The target was a bacterial RelE-like toxin from a toxin-antitoxin system, with this sequence: MAYTSTVKYAPMSLVEMPEFTERAEELLSEEQCYELLTHIAQNPECGDVMPGTGGVRKLRWALAGKGKRGGARVIYYYHDRHMPILLITMYPKSAKRDLSQAEKNELKKLMPVLVTTYKSRRRGER

The starting binder was this nanobody, numbered sequentially along its chain: QVQLVESGGGLVQAGGSLRLSCAASGSILIILLMGWYRQAPGKQRELVAAIDFNGNITYADSVKGRFTLSRDNAKNTVYLQMNSLKPEDTAVYYCNVLNASEYWGQGTQVTVSS

Predicted starting complex, target first:
């Protein structure tokens, strides 16, 4: 009789890209950031896949204390459970801009490289 | 387009210290790897230290314990603290950034006199 708890999903590891770190510091308190990151780590597919980005997701996130118009968009990448989730950027809903086509194209080129590089490092460079 | 600004090189006596800085600017959403290579005259460019997107740092064996790489994530900047410098550390030090493309700085000279 060895089990007393079963975790349906262990929280994913997260890695913050520099722009995400900067935007999150501007938009979120420490507590709000913790809530966001916990949510994504536990629900890696919660955001919608953005067409033309190679699988990058956009999550709509409410900002406490901002009312109905105080939302944010969180851009992140989830491949599978064998690599960390990449937090790419975020921006306030009031900015009313999606990623540019150039940025989407760059992400589309980058996602396969990211996955290949990560998997190579795990197999060959331990 | 990504531009790299390197600073901190110069002339120093053996046993001394220098701190190199490299700031990446431009439209950069993801950095896979960022760090420093060096090249002495007549030799191939070699890795000195690099940090990957997951936060793992790799050092060349010749600099372990003497050099420390650190990153200011919000500023897209890495710093190389070089302590206990030796004449064999003399080289041009190049900042390197890898995303979908690979970018190199112009290089900064480090000269360690005996």
């Amino acid at each position: 009789m060895a089990y007393t708890s079963t975790v349906k999903y262990a929280p994913m590891s997260l890695v913050e890209m520099p722009e995400f770190t900067e935007r999150a510091e501007e938009l979120l308190s420490e507590e709000q950031c913790y809530e966001l990151l916990t949510h994504i780590a536990q629900n890696p597919e919660c955001g919608d896949v953005m067409p033309g980005t190679g699988g990058v997701r956009k999550l709509r996130w409410a900002l406490a204390g901002k009312g109905k118009r105080g939302g944010a968009r969180v851009i992140y990448y989830y491949h599978d459970r064998h690599m960390p989730i990449l937090l790419i950027t975020m921006y306030p809903k009031s900015a009313k801009r999606d990623l540019s086509q150039a940025e989407k194209n760059e992400l589309k080129k980058l996602m396969p490289v990211l996955v290949t590089t990560y998997k190579s490092r795990r197999r060959g460079e331990r | 387009q990504v531009q790299l600004v390197e600073s901190g090189g110069g002339l120093v006596q053996a046993g001394g210290s220098l701190r190199l800085s490299c700031a990446a600017s431009g439209s950069i959403l993801i950095i896979l790897l960022m760090g420093w290579y060096r090249q002495a005259p007549g030799k191939q460019r070699e890795l000195v230290a690099a940090i990957d997107f997951n936060g793992n740092i790799t050092y060349a064996d010749s600099v372990k314990g003497r050099f420390t790489l650190s990153r200011d994530n919000a500023k897209n900047t890495v710093y190389l603290q070089m302590n206990s410098l030796k004449p064999e550390d003399t080289a041009v030090y190049y900042c390197n950034v890898l995303n979908a493309s690979e970018y190199w700085g112009q290089g900064t000279q480090v000269t360690v006199s005996s």

The site combined target helices, bearing P18, T21 and the stretch from E103 to R121, with strand residues such as L86 and I88 and the loop residue M17. The nanobody's CDR1 laid L29, I30 and L32 against the largely hydrophobic middle. In CDR2, F53 met target L86, L114 and Y118, and D52 formed a salt bridge with target R121. CDR3 reached target L110 through A100, while framework residues N73 and N76 sat by target P18.

All the structures and outcomes here came from prediction, and none was confirmed by experiment. Each mutant was built on the best design so far, the baseline, and compared with it. Substitutions always refer to the nanobody.

We begin in CDR1 with I30->V, which improved the modelled interface greatly. Isoleucine had touched target M17, L86, I88, L107 and L110, and valine kept all but L107. Nearby, binder L29 gained target T89 and framework A74 gained target T21, although binder F53 lost target L86. Valine is branched like isoleucine but one carbon shorter, so it may have let the loop settle more comfortably. This mutant became the baseline.

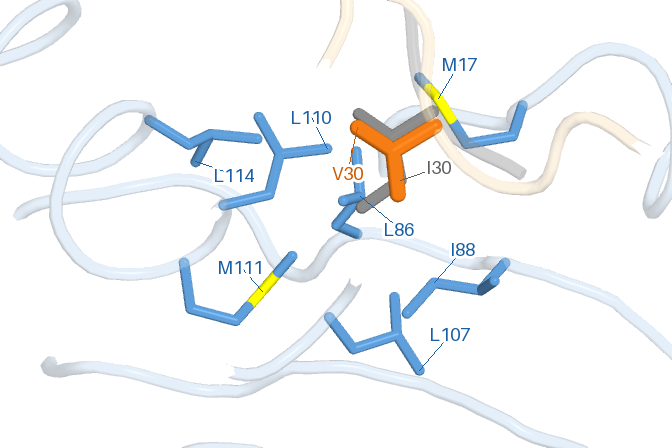
I30->V, with the old side chain in gray, the new one in orange and target residues including M17, I88, L107 and L110 in blue. In every panel, a dashed line is a polar contact in that particular model; the text counts only contacts that most of the models share.

With I31->V/F53->Y/N54->L, spanning CDR1 and CDR2, the modelled interface improved. V31 rested against target P18, which isoleucine had only grazed. Y53 exchanged phenylalanine's contact with target Y118 for M17, L86 and T117, kept L114, and hydrogen-bonded to the L114 backbone, something phenylalanine's ring cannot do. L54 settled against target Y118, where asparagine had hardly reached. Binder V30 also gained target L114 and lost L86 and I88. No single substitution could be credited, and all three were carried forward.

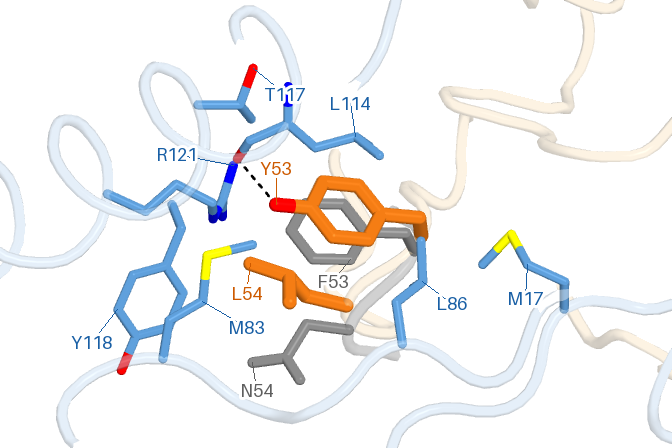
F53->Y and N54->L among target M17, L86, L114, T117 and Y118.

Next came L54->E, and the modelled interface deteriorated sharply. Leucine had lain against the ring of target Y118, whereas the glutamate mutant could not be placed on the target with confidence. A charge probably suited that aromatic surface poorly, even with target R121 nearby. Leucine stayed.

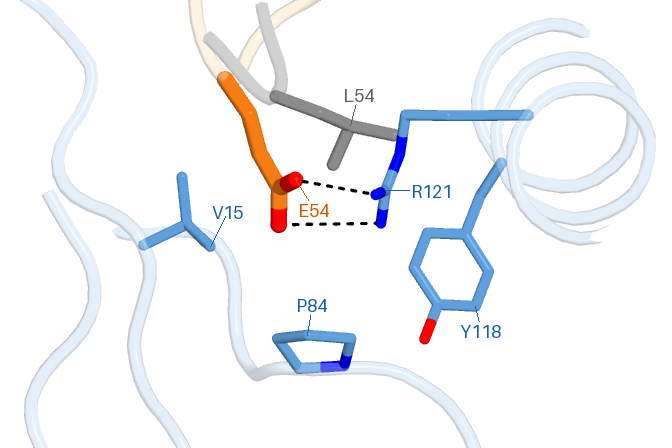
L54->E beside target V15, P84, Y118 and R121.

Back in CDR1, V30->P caused a large deterioration. Valine had nestled among target M17, L110 and L114, and with proline no reliable arrangement of the complex emerged. Proline is similar in size, but it restricts the backbone and lacks an amide hydrogen, so it may have distorted the loop. The baseline was unchanged.

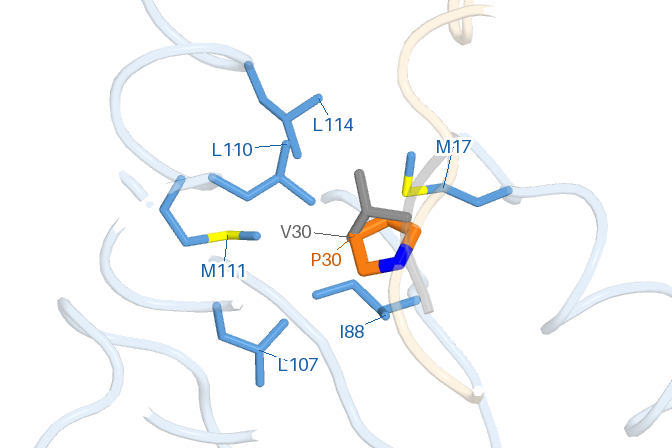
V30->P near target M17, L110 and L114.

L32->M, in the same loop, also made the modelled interface much worse. Leucine had covered target L110 and L114, while the methionine mutant's position was uncertain. Both side chains are hydrophobic, so perhaps the compact, branched shape of leucine fitted this helix better than a longer, flexible chain. L32 was retained.

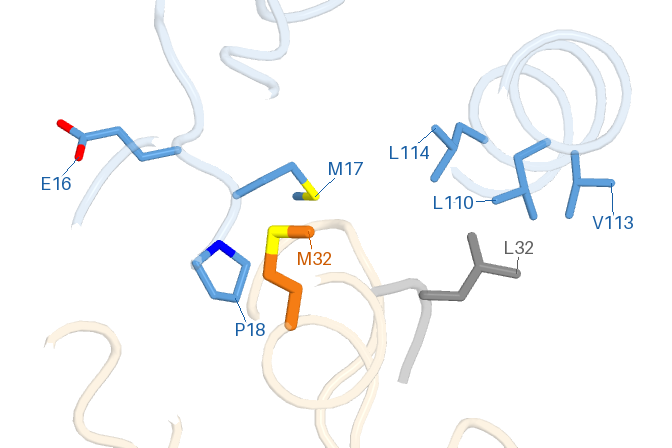
L32->M, laid onto the earlier design's pose, with target L110, V113 and L114.

Under the reversion V30->I, the modelled interface deteriorated markedly. Isoleucine kept target M17 and L110 and reached I88 and L107, but gave up L114. Binder L29 lost target T89, and framework N73 lost both its contact with target P18 and its hydrogen bond to the E16 backbone. The extra carbon seemed to disturb the seating of other residues, so the preference for valine held in this newer background too.

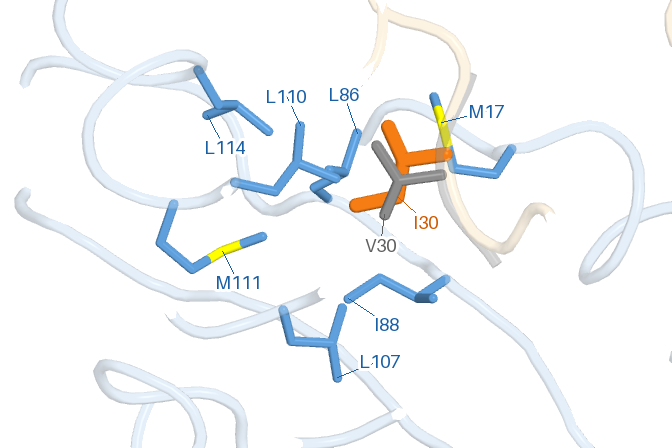
V30->I among target M17, I88, L107, L110 and L114.

The combination L29->P/L32->Q/L54->E brought a steep deterioration. The leucines had met target T89, E103 and L107 from position 29, L110 and L114 from position 32, and Y118 from position 54. Without them, the model found no convincing placement. L54->E had been very damaging alone, so we learned little about the proline or glutamine, and the mutant was dropped.

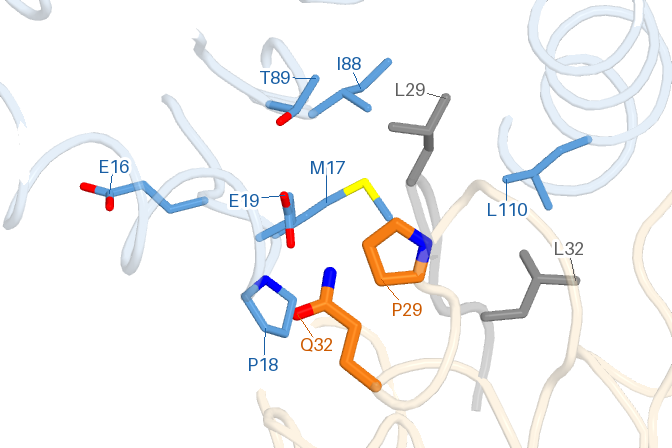
L29->P and L32->Q with target M17, P18, I88, T89 and L110.

When L54->Y was tried alone, the modelled interface again deteriorated severely. Leucine's contact with target Y118 gave way to a complex too uncertain to interpret. One might have expected the aromatic rings to stack, but together with the glutamate result, this suggested a position better served by a moderately sized aliphatic group. L54 remained.

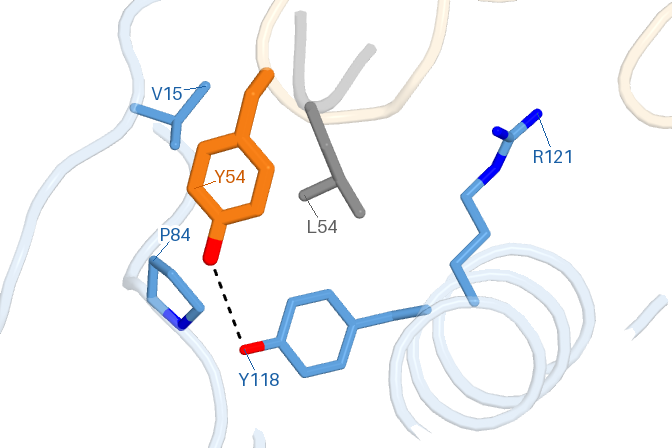
L54->Y beside target P84, Y118 and R121.

N56->I/A100->Y/S101->N, across CDR2 and CDR3, improved the modelled interface. I56 lay against target R121 as asparagine had, possibly suiting the hydrocarbon part of the arginine better. Alanine at 100 had touched target E106 and L110, and tyrosine now met K109 and L110, offering a broad ring to those side chains. Neither residue at 101 made a lasting contact. This comparison could not separate the substitutions, and they entered the baseline together.

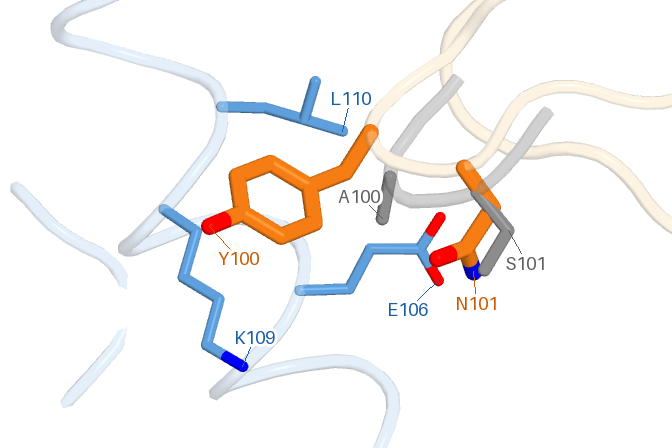
A100->Y and S101->N near target E106, K109 and L110.

In CDR2, D52->L produced a large deterioration. Aspartate had formed the salt bridge with target R121, and the leucine mutant had no dependable docking position. Losing the charge pairing probably contributed, as may putting a bulkier hydrophobic group beside the arginine's charged tip. D52 was kept.

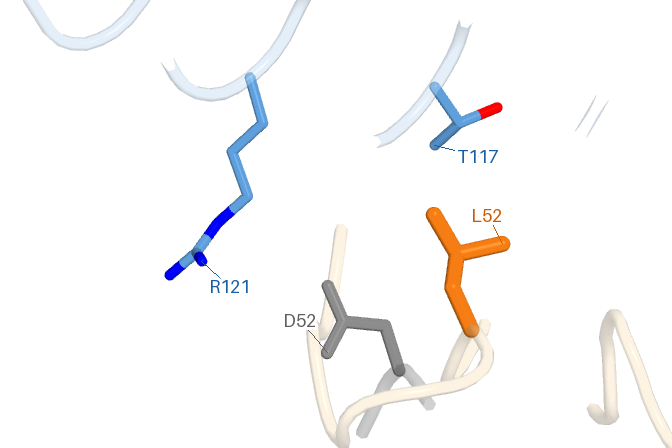
D52->L beside target T117 and R121.

For L29->F/T58->S/N99->L, the modelled interface was far worse. F29 kept target I88, E103 and L107 and added E106 and L110, but lost leucine's contact with T89. In CDR2, serine at 58 only brushed target R121, as threonine had. In CDR3, leucine at 99 gave up asparagine's hydrogen bond to target E106 and made no stable contact instead. The cause could not be assigned from this mutant alone, and none of it was kept.

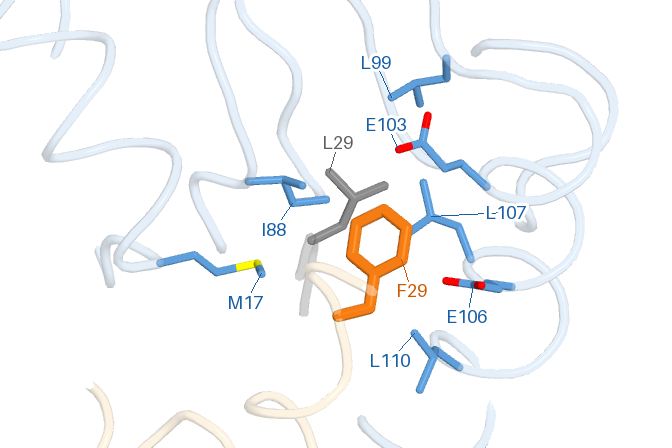
L29->F among target I88, E103, E106, L107 and L110.

N99->A on its own improved the modelled interface. The hydrogen bond to target E106 disappeared, alanine only skimmed target L110, and binder L32 lost its contact with L110. These contacts did not explain the gain, though they suggested that the hydrogen bond had been dispensable. A99 joined the baseline.

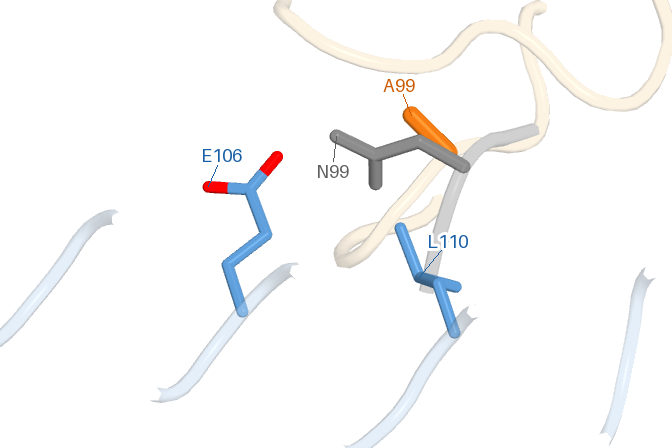
N99->A near target E106 and L110.

With V30->Y/D52->Q/L54->Q, the modelled interface deteriorated drastically. In the baseline, V30 had met target M17, L110 and L114, D52 had paired with R121, and L54 had touched Y118 and R121. The mutant yielded no trustworthy complex. Crowding at 30, loss of charge at 52 and added polarity at 54 were all plausible causes, and the baseline stood.

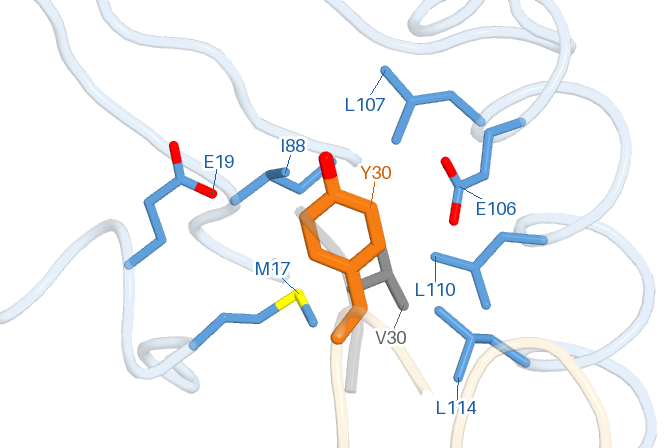
V30->Y among target M17, I88, L107, L110 and L114.

Returning to CDR3, Y100->A made the modelled interface deteriorate. Tyrosine had by now spread across target E106, K109 and L110. Alanine still touched E106 and formed a backbone hydrogen bond to K109, but no longer reached L110. This isolated a contribution from the large side chain, probably through covering the helix surface, and Y100 stayed.

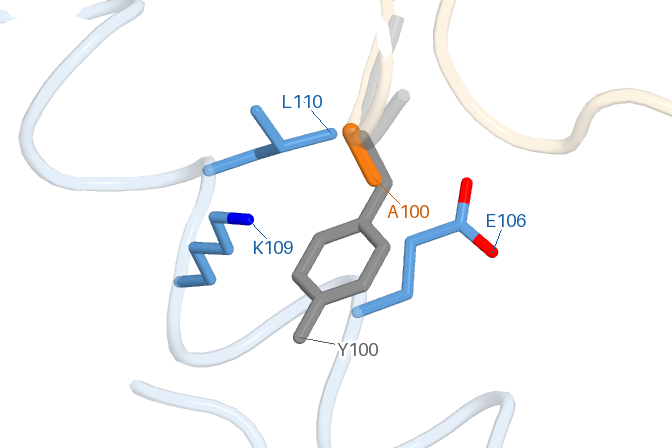
Y100->A beside target E106, K109 and L110.

Y100->F left the modelled interface essentially unchanged. Phenylalanine met the same target residues as tyrosine, E106, K109 and L110. Set beside the alanine result, this suggested that the ring did the work and the hydroxyl added little. With nothing gained, the baseline kept tyrosine.

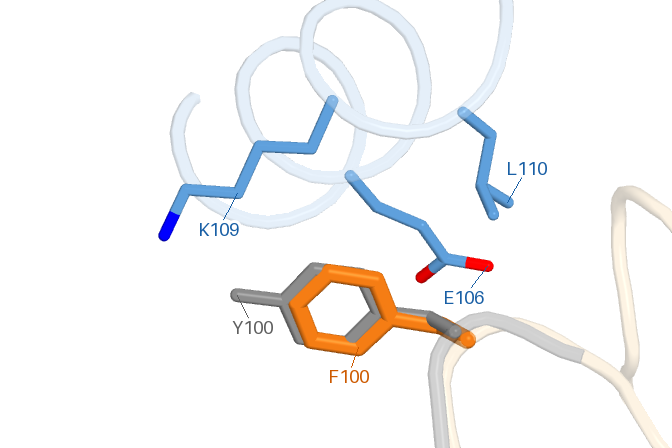
Y100->F against target E106, K109 and L110.

A deterioration followed V30->I/D52->G/Y100->I. I30 kept valine's contacts and added target I88, L107 and M111, while I100 touched the same residues as tyrosine. G52 lost the salt bridge, and binder L54 also lost target R121. Isoleucine at 30 had been unfavorable before, but the effects could not be separated here. The decline was milder than with D52->L, hinting that leucine had cost more than the salt bridge alone. The mutant was set aside.

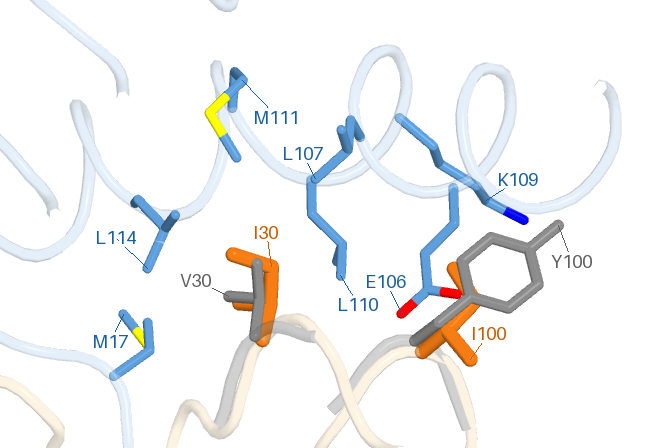
V30->I and Y100->I with target M17, E106, K109, L110, M111 and L114.

In CDR1, L29->V led to a much poorer modelled interface. Valine held on to target E103 and L107 but lost the strand residues I88 and T89. Elsewhere, binder S27 lost its hydrogen bond to target E19, V31 lost target P18, and Y100 lost target L110. Valine was apparently too short to span helix and strand, which may have loosened the wider fit. Leucine was retained.

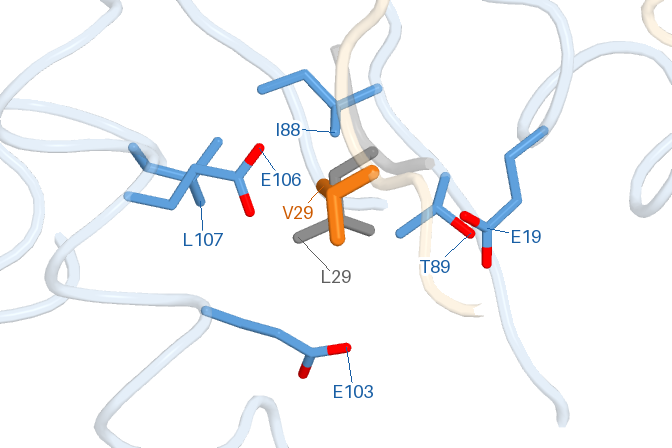
L29->V near target I88, T89, E103 and L107.

Under L29->I/D52->E/L54->W, the modelled interface deteriorated heavily, and the nanobody shifted on the target. I29 lost target I88 and T89 while gaining E106, including a backbone hydrogen bond. E52 kept the negative charge but lost the salt bridge, only grazing target T117. W54 left target R121 and spread over M83, P84, L86, L114, T117 and Y118, with hydrogen bonds to T117 and the L114 backbone. Binder L32 regained target L110, but S27, V31 and Y53 lost target E19, P18 and M83, respectively. The new contacts evidently did not make up for the rearrangement, though no one substitution could be blamed. None was adopted.

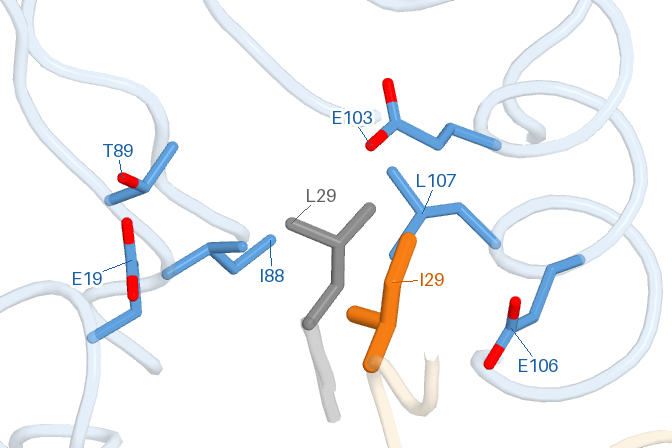
L29->I near target I88, T89, E103, E106 and L107.

Taken alone, L29->F made the modelled interface deteriorate substantially. Phenylalanine kept target T89, E103 and L107 and reached target L99, but lost I88. Since the smaller valine had also fared badly, the position seemed to need leucine's particular length and shape. This substitution might also have accounted for much of the decline in the earlier combination that contained it. The baseline stayed as it was.

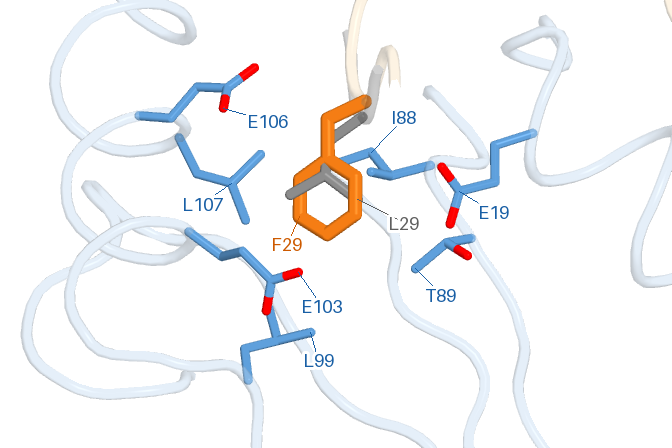
L29->F among target I88, T89, L99, E103 and L107.

The best design overall therefore carried I30->V/I31->V/F53->Y/N54->L/N56->I/N99->A/A100->Y/S101->N. Its modelled interface was confidently predicted and far better than at the start, and its sequence was: QVQLVESGGGLVQAGGSLRLSCAASGSILVVLLMGWYRQAPGKQRELVAAIDYLGIITYADSVKGRFTLSRDNAKNTVYLQMNSLKPEDTAVYYCNVLAYNEYWGQGTQVTVSS

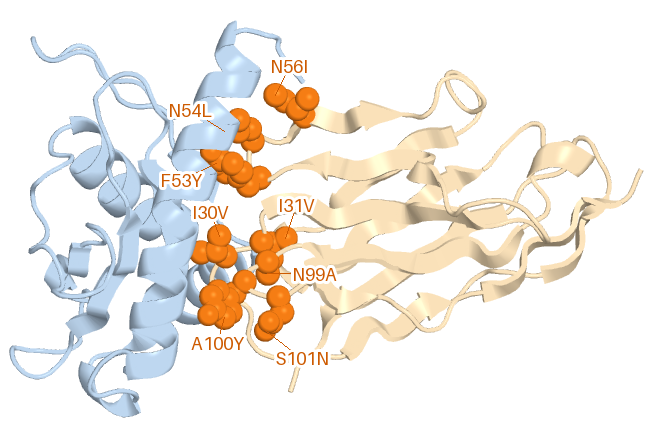
The whole final complex, with the target in pale blue, the binder in pale orange and the side chains that differ from the start as orange spheres.

So what did this target want from a binder? The predictions favored closely fitted aliphatic side chains in CDR1: leucine at 29 spanning target I88, T89, E103 and L107, valine at 30 against M17, L110 and L114, and leucine at 32 against V113 and L114. In CDR2, they favored aspartate at 52 paired with target R121, and leucine at 54 against Y118 and R121. In CDR3, they favored a small alanine at 99 and an aromatic ring at 100, either tyrosine or phenylalanine, across target E106, K109 and L110.

Binder V31 against target P18, Y53 with its hydrogen bond to the target L114 backbone, and I56 against target R121 all belonged to improved designs, but were never tested singly. Binder S27 and framework N73, A74 and N76 supported the edge around target E16, P18, E19 and T21, and were never varied.

The predictions argued against valine or phenylalanine at 29, isoleucine or proline at 30, methionine at 32, leucine at 52, glutamate or tyrosine at 54, and alanine at 100. Extra contacts from a larger side chain were no guarantee of improvement, and on this hydrophobic surface the models were sensitive to a difference of a single carbon.